# Substitutions at the interface of a minibinder and a HigA family antidote protein

The target was a HigA family addiction module antidote protein from a Chloroflexota bacterium, or possibly one domain of it. The site comprised its N-terminal strand and a neighbouring helical surface.

Target sequence: MATKQQIETDALIPPGEHLREELEARGLTQKELARRMGRPPQVVSEICRGKREITADIALDLERALETPAYIWMNLESQYQLRLARQRRQLSATG

Starting binder, 91 residues: SEIITITTKGIKKFAKENGLDPKVAKDVLKGVPKLEVIQQYIEVNSLKKAKKWLEKQKKKQANRPKKIKELFNFLFKIVDKELEEKIKELQ

Predicted complex (target, then binder):
């Protein structure tokens, strides 16, 4: 089999960091993104600050607004949540 | 397939062993997850975005200390190869 090399990390980076980079690269404000999504601006700001999870419905809105596949947003969120949970369990295991 | 794992502990140890300050280690930790994202873009055939974000990372890491550049060049080689192979598959 041809070998495909997958890069993995345990770095704890919220999906909102990628979203902020998309906005910067496109020259979009959070307010304009929220309008494109049909969501209140507070939803976008909370995601960018790592205070709100990206749900499937939000991922679909992001796909429509940014042309980034919804699958990407769902993977970023699930990876973040899994890594966060592992970190918390490691801290509890030392008690 | 083969998995190349870059851990937070490994990066902090690498930075200490090479006399690099904590800000450099922090920046490395932010750059590696972006390569994960780029590989996801390649996987779903979002190749224009993959290429755009890969070039952005190459520019960002170009001015890093030698040992950090070597690490990222190794990782970029992996992602470049994957992107090249996906482009050939779609032709």

The binder's strand paired with the target's strand, while binder helices 2 and 3 lay against target His18, Glu21, Glu22 and the stretch from Leu66 to Arg83. Each step modified the current lead, the best design up to that point. All structures and binding effects described here were predicted by computation, and none was measured.

## The helical surface and the paired strands

Step 1 combined Q40H, K49G and I78Q and was predicted to bind far worse. Binder Lys49 had formed a salt bridge with target Glu22 and hydrogen bonds with Thr68 and the Leu66 backbone, side-chain contacts that glycine cannot make. Binder Gln40 and Ile78 had met target Gln79 and Gln5, respectively. The variant could not be placed reliably, and no single cause was isolated.

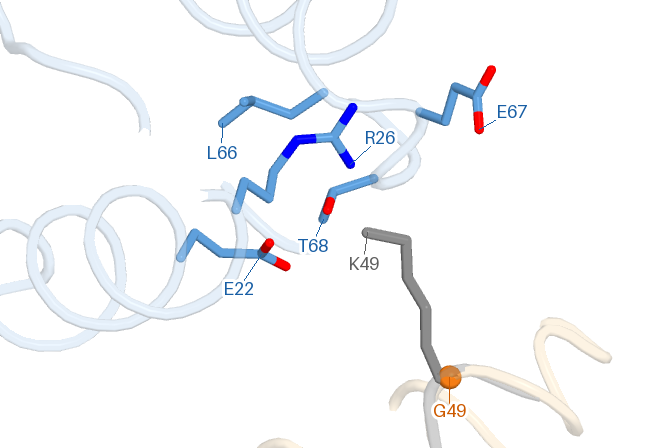
K49G, overlaid on the earlier pose near target Glu22, Leu66 and Thr68, with the old side chain gray, the new one orange and target residues blue. The close-ups each come from a single predicted structure, whose polar contacts are dashed; some don't hold up in repeat predictions, and the text doesn't count them.

In step 2, K56R alone was predicted to diminish binding sharply. Binder Lys56 in helix 3 had no steady partner, whereas arginine paired with target Glu22 and rested against Ala25. Binder Lys49 lost its hydrogen bond to target Leu66, suggesting that a second cation at Glu22 disturbed its placement.

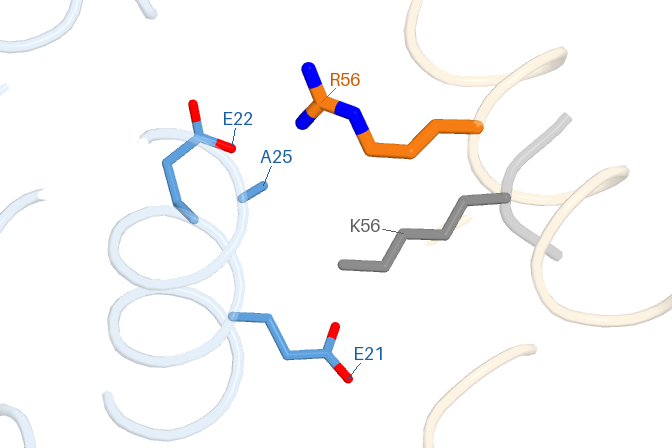
K56R beside target Glu21, Glu22 and Ala25.

Step 3 introduced I3T, I4V, I6V and Q40L, which together were predicted to boost binding and gave the new current lead. The strand residues stayed β-branched, a shape suited to sheets, and kept their contacts with target Gln6, Glu8 and Thr9. Binder position 40 exchanged a hydrogen bond to target Gln79 for packing against Asn75. The gain could not be assigned to one substitution.

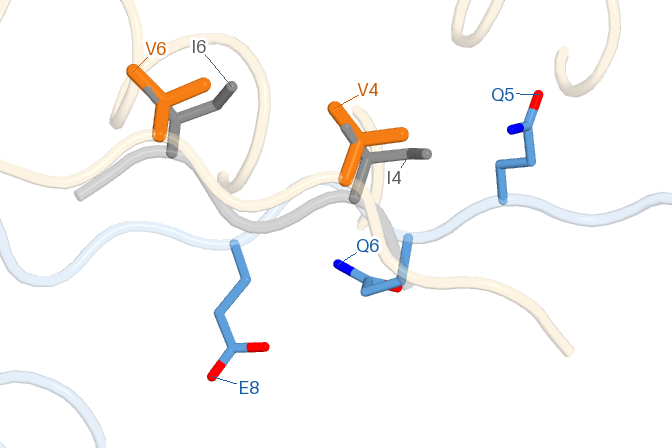
I4V and I6V opposite target Gln5, Gln6 and Glu8.

With V4I, V6I, Y41P and V79A, step 4 was predicted to bind much worse and yielded no dependable pose. Both isoleucines had paired normally in the starting design, and binder Val79 only grazed target Ile7. Y41P was the likeliest cause, since it put proline into helix 2 and removed a ring that contacted target His18, Thr68 and Ile72.

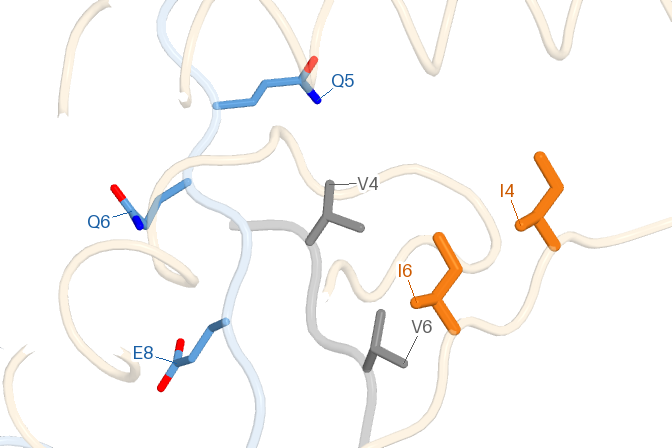
V4I and V6I, overlaid on the earlier pose near target Gln5, Gln6 and Glu8.

V6F, Q39N, K49Y and K60Y, in step 5, were predicted to diminish binding greatly. The docking was uncertain, so only the old contacts offered clues. Binder Gln39 had hydrogen-bonded to target Gln6 and the backbone of Gln5 and Ile7, which the shorter asparagine may not reach. Tyrosine at binder position 49 also removed the charge facing target Glu22.

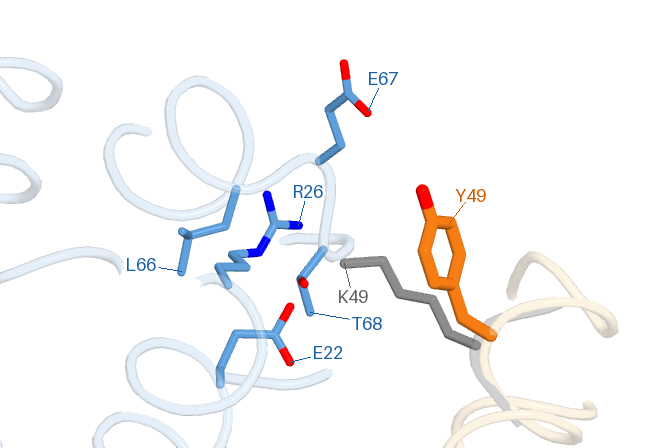
K49Y, overlaid on the earlier pose near target Glu22, Leu66 and Thr68.

Step 6 carried V4I, L29F, E43L and L75P and was predicted to bind far worse, with no trustworthy placement. Binder Leu29 and Glu43 had little contact to lose, but Leu75 had packed against target Ile7. Proline there probably distorted helix 4, although its effect was not isolated.

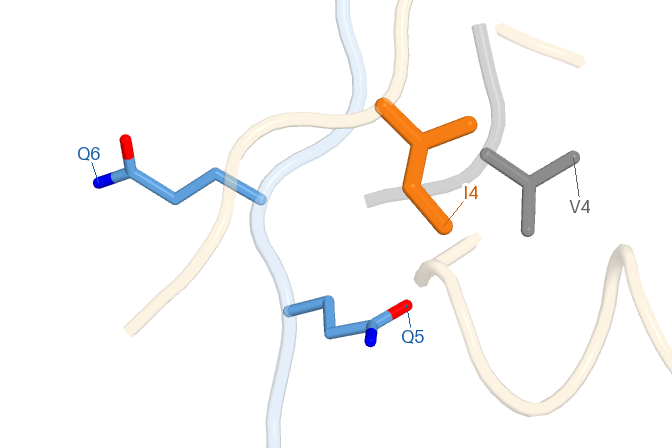
V4I beside target Gln5 and Gln6.

In step 7, E2N, T5R and K56R were predicted to boost binding, and all three entered the current lead. Binder Asn2 kept the backbone pairing with target Gln6 and packed against Gln5 in place of a hydrogen bond. Binder Arg5 formed a salt bridge with target Glu8, which threonine had scarcely reached. Binder Arg56 now paired with target Glu24 instead of Glu22, and binder Lys49 kept its bonds, which may explain the contrast with step 2.

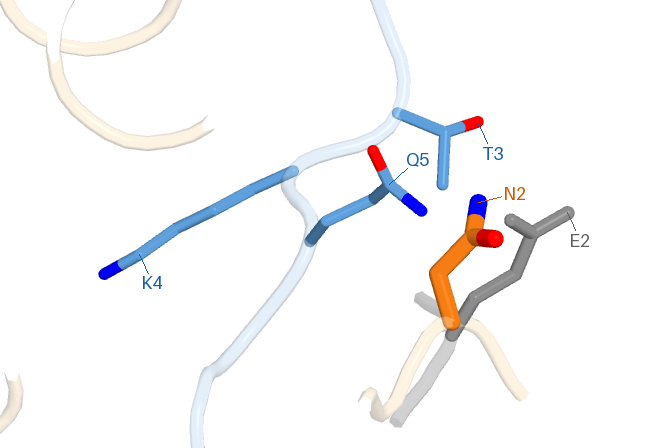
E2N near target Thr3, Lys4 and Gln5.

## The contact face of binder helix 2

The P33V variant of step 8 was predicted to bind better and became the current lead. Proline had touched target Thr9 and Ile13, and valine retained only Ile13. However, binder Leu29, Lys30 and Lys34 gained contacts with target Ala11, Ile13 and His18, respectively. Restoring a backbone NH may have let helix 2 settle more closely against the target.

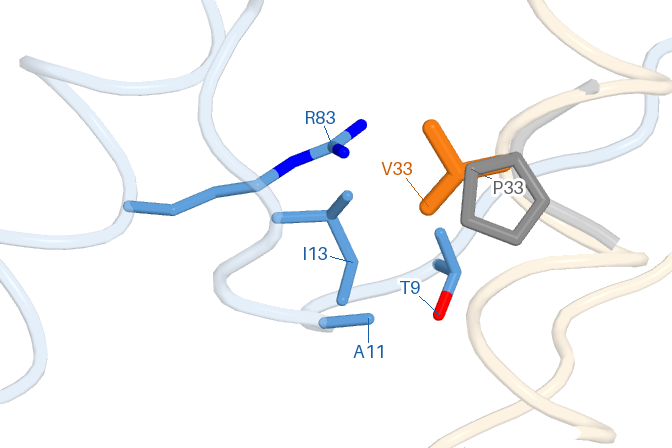
P33V with target Thr9, Ala11 and Ile13.

Step 9 made R5T, V6I, V37T and L40Q and was predicted to diminish binding severely. The salt bridge to target Glu8 disappeared, and the polar binder Thr37 did not reproduce valine's packing against target His18 and Leu76. Binder Tyr41 also separated from His18. A new hydrogen bond from binder Gln40 to target Asn75 apparently did not compensate.

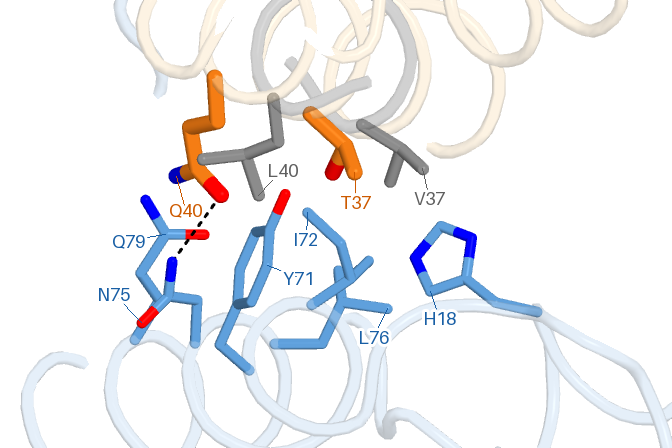
L40Q and V37T near target His18, Ile72, Asn75 and Leu76.

K34L, Y41F, L75A and E82V gave a step 10 variant predicted to bind much worse. Lacking the hydroxyl, binder Phe41 made no hydrogen bond to target His18 and lay against Pro69, Tyr71 and Ile72. The other substitutions removed salt bridges to target Glu21 and Lys4 and reduced packing against Ile7, so several losses probably contributed.

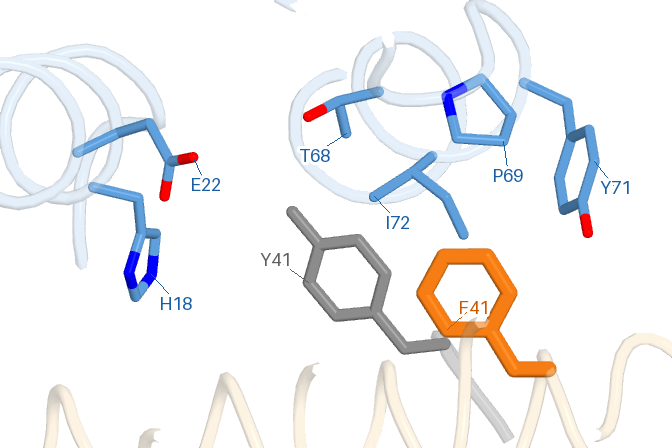
Y41F among target His18, Pro69, Tyr71 and Ile72.

In step 11, E36Y was predicted to leave binding about the same and was not retained. Binder Glu36 had formed a salt bridge with target Arg83 and a hydrogen bond to the Thr9 backbone. Tyrosine instead bonded to target Asn75 and packed against Leu76 and Gln79, apparently an even trade.

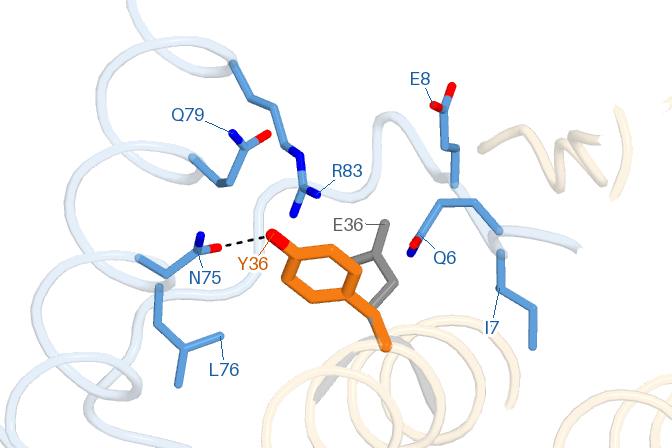
E36Y near target Asn75, Leu76, Gln79 and Arg83.

Step 12, comprising E36R, V37P, E43D and V44A, was predicted to bind far worse. Binder Pro37 still touched target His18 and Leu76 but may have strained helix 2. Binder Arg36 reached target Gln79 while giving up the pairing with Arg83, and the shorter binder Asp43 lost a hydrogen bond to target Tyr71. Binder Ala44 stayed in contact with that ring.

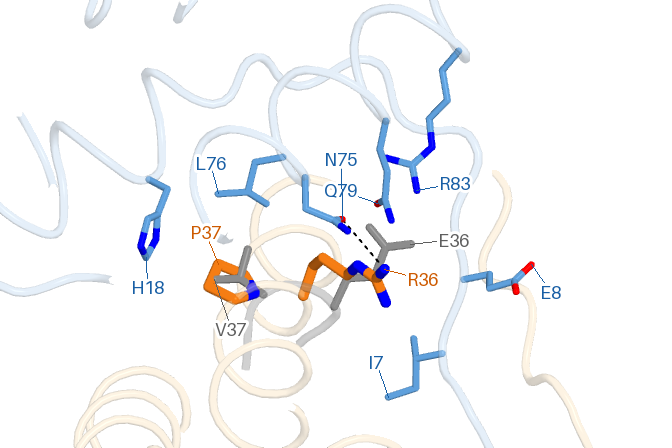
E36R and V37P near target His18, Leu76, Gln79 and Arg83.

For V44I in step 13, predicted binding was essentially unchanged, and valine stayed. Isoleucine extended the packing from target Tyr71 to Pro69 and Ile72. This may have been offset as binder Tyr41 lost its packing against target His18 and binder Lys49 lost its salt bridge to target Glu22.

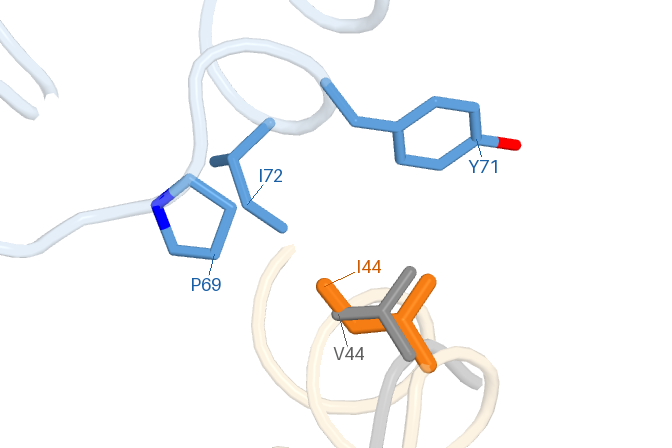
V44I against target Pro69, Tyr71 and Ile72.

Step 14 brought T3Y, V33L, E36S and K60N and was predicted to bind about as well as the current lead, which was kept. The larger binder Tyr3 and Leu33 added packing against target Gln6 and Thr9, respectively. These gains perhaps balanced the salt bridges to target Arg83 and Glu21 that the other two substitutions removed.

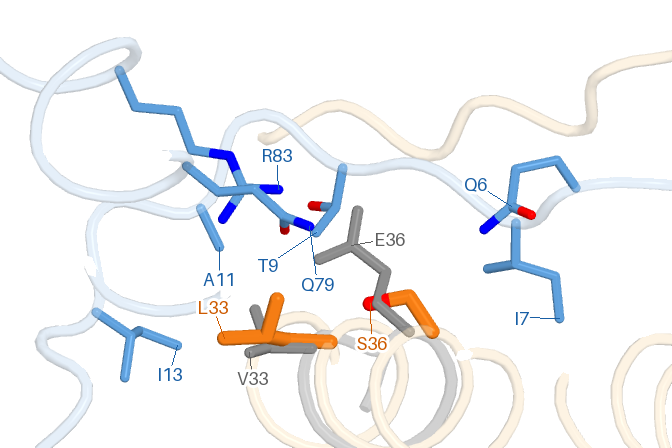
V33L and E36S near target Thr9, Ile13 and Arg83.

## Binder helix 2 and its flanking segments

F74R, in step 15, was predicted to have little effect on binding and was not adopted. Neither side chain at this helix 4 position made a lasting contact with the target, consistent with the neutral result.

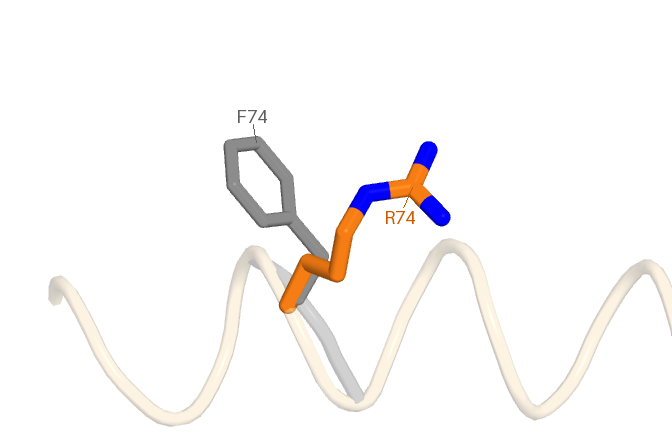
F74R, with no target residue close enough to be drawn.

In step 16, E36N, L40G, L75Y and I78R were predicted to diminish binding greatly, and no reliable complex emerged. Glycine removed the side chain that met target Asn75 and may have loosened helix 2. Binder Leu75 and Ile78 had both packed against target Ile7, a nonpolar spot probably ill suited to bulky tyrosine and charged arginine.

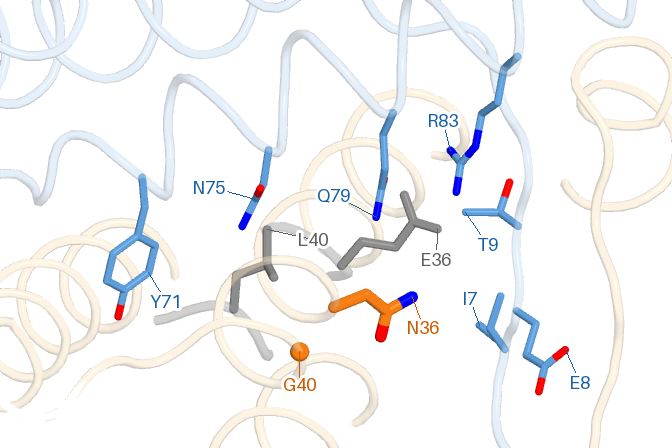
E36N and L40G near target Thr9, Asn75 and Arg83.

The step 17 variant, with V37T, V44I and K49T, was predicted to bind much worse. Binder Thr49 lay against target Pro69 and Ile72 without lysine's polar bonds, while binder Thr37 only brushed target Leu76. Binder Ile44 had no steady contact, but V44I alone had been neutral, pointing to the threonines.

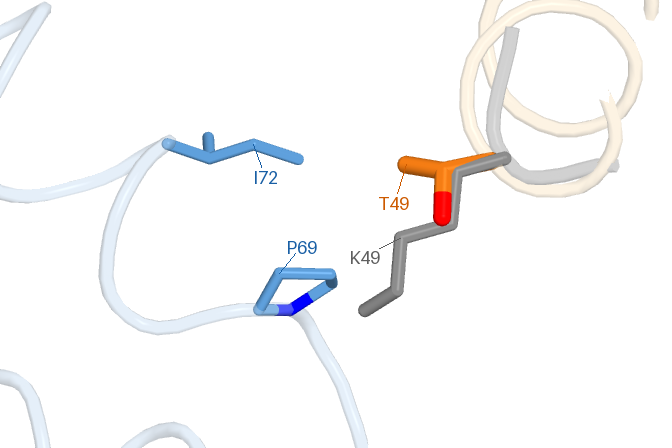
K49T near target Pro69 and Ile72, with the old binder overlaid on the new pose.

Step 18 placed S46M in the loop between binder helices 2 and 3 and was predicted to diminish binding. Serine had no steady partner, and methionine packed against target Pro69. As in step 2, binder Lys49 lost its hydrogen bond to the target Leu66 backbone, which may have outweighed the new contact.

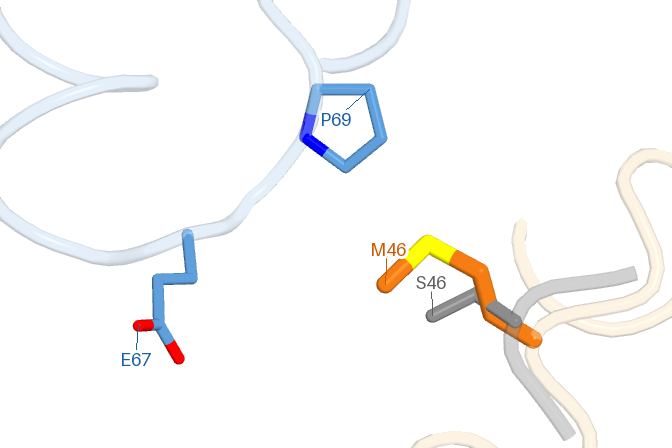
S46M beside target Glu67 and Pro69.

With L35M, V37D and E85F, step 19 was predicted to bind far worse. Binder Asp37 put a charge against the nonpolar target Ile72 and Leu76, probably at a cost in desolvation, and both it and binder Tyr41 lost contact with target His18. Binder Met35 hardly reached target Ile7, while binder position 85 shifted from target Ala2 to Lys4.

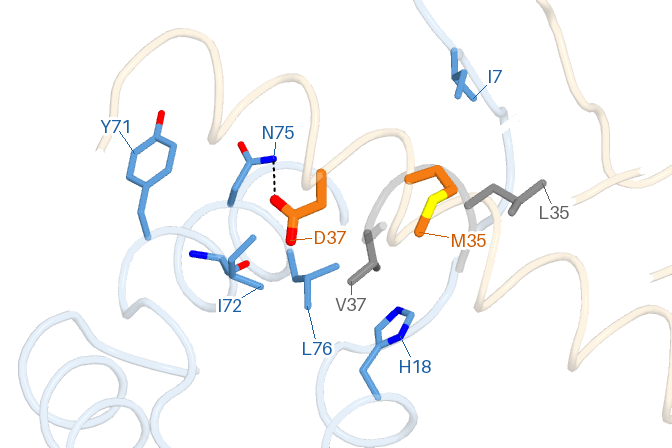
V37D and L35M near target Ile7, His18, Ile72 and Leu76.

## The whole interface

The best design came from step 8 and was predicted to bind far better than the start. It carried E2N, I3T, I4V, T5R, I6V, P33V, Q40L and K56R.

Final sequence: SNTVRVTTKGIKKFAKENGLDPKVAKDVLKGVVKLEVIQLYIEVNSLKKAKKWLERQKKKQANRPKKIKELFNFLFKIVDKELEEKIKELQ

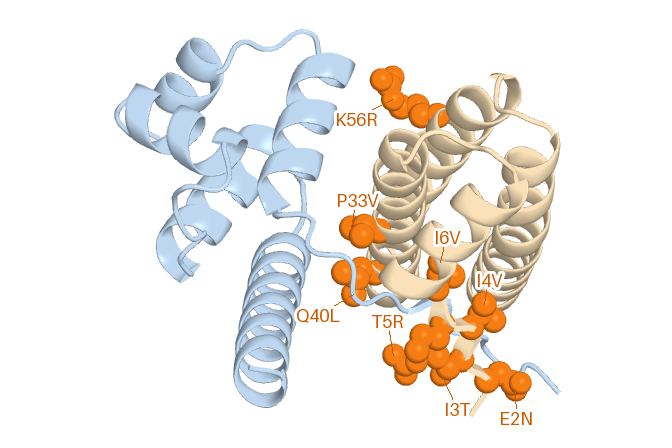
The final complex, with the target pale blue, the binder pale orange and side chains that differ from the start as orange spheres.

Along the target's strand, the predictions favored backbone pairing through binder positions 2, 4 and 6. Valines at 4 and 6 and an arginine at 5, facing target Glu8, appeared in improved designs, though only alongside other substitutions. Binder Gln39 supplied hydrogen bonds to this strand, and the aliphatic binder Leu35, Leu75 and Ile78 surrounded target Ile7.

On the helical surface, the predictions favored valine over proline at binder position 33, a nonpolar valine at 37, a tyrosine at 41 able to hydrogen-bond to target His18, and a lysine at 49 long enough to reach target Leu66 and Thr68. Only the first of these preferences rested on an isolated substitution. Binder positions 36, 44 and 74 tolerated some change.

The predictions disfavored variants with new prolines or glycines in the helices, polar residues at binder position 37, or a replaced Lys49. Added contacts did not by themselves improve predicted binding, particularly when existing hydrogen bonds to target His18 or Leu66 were lost.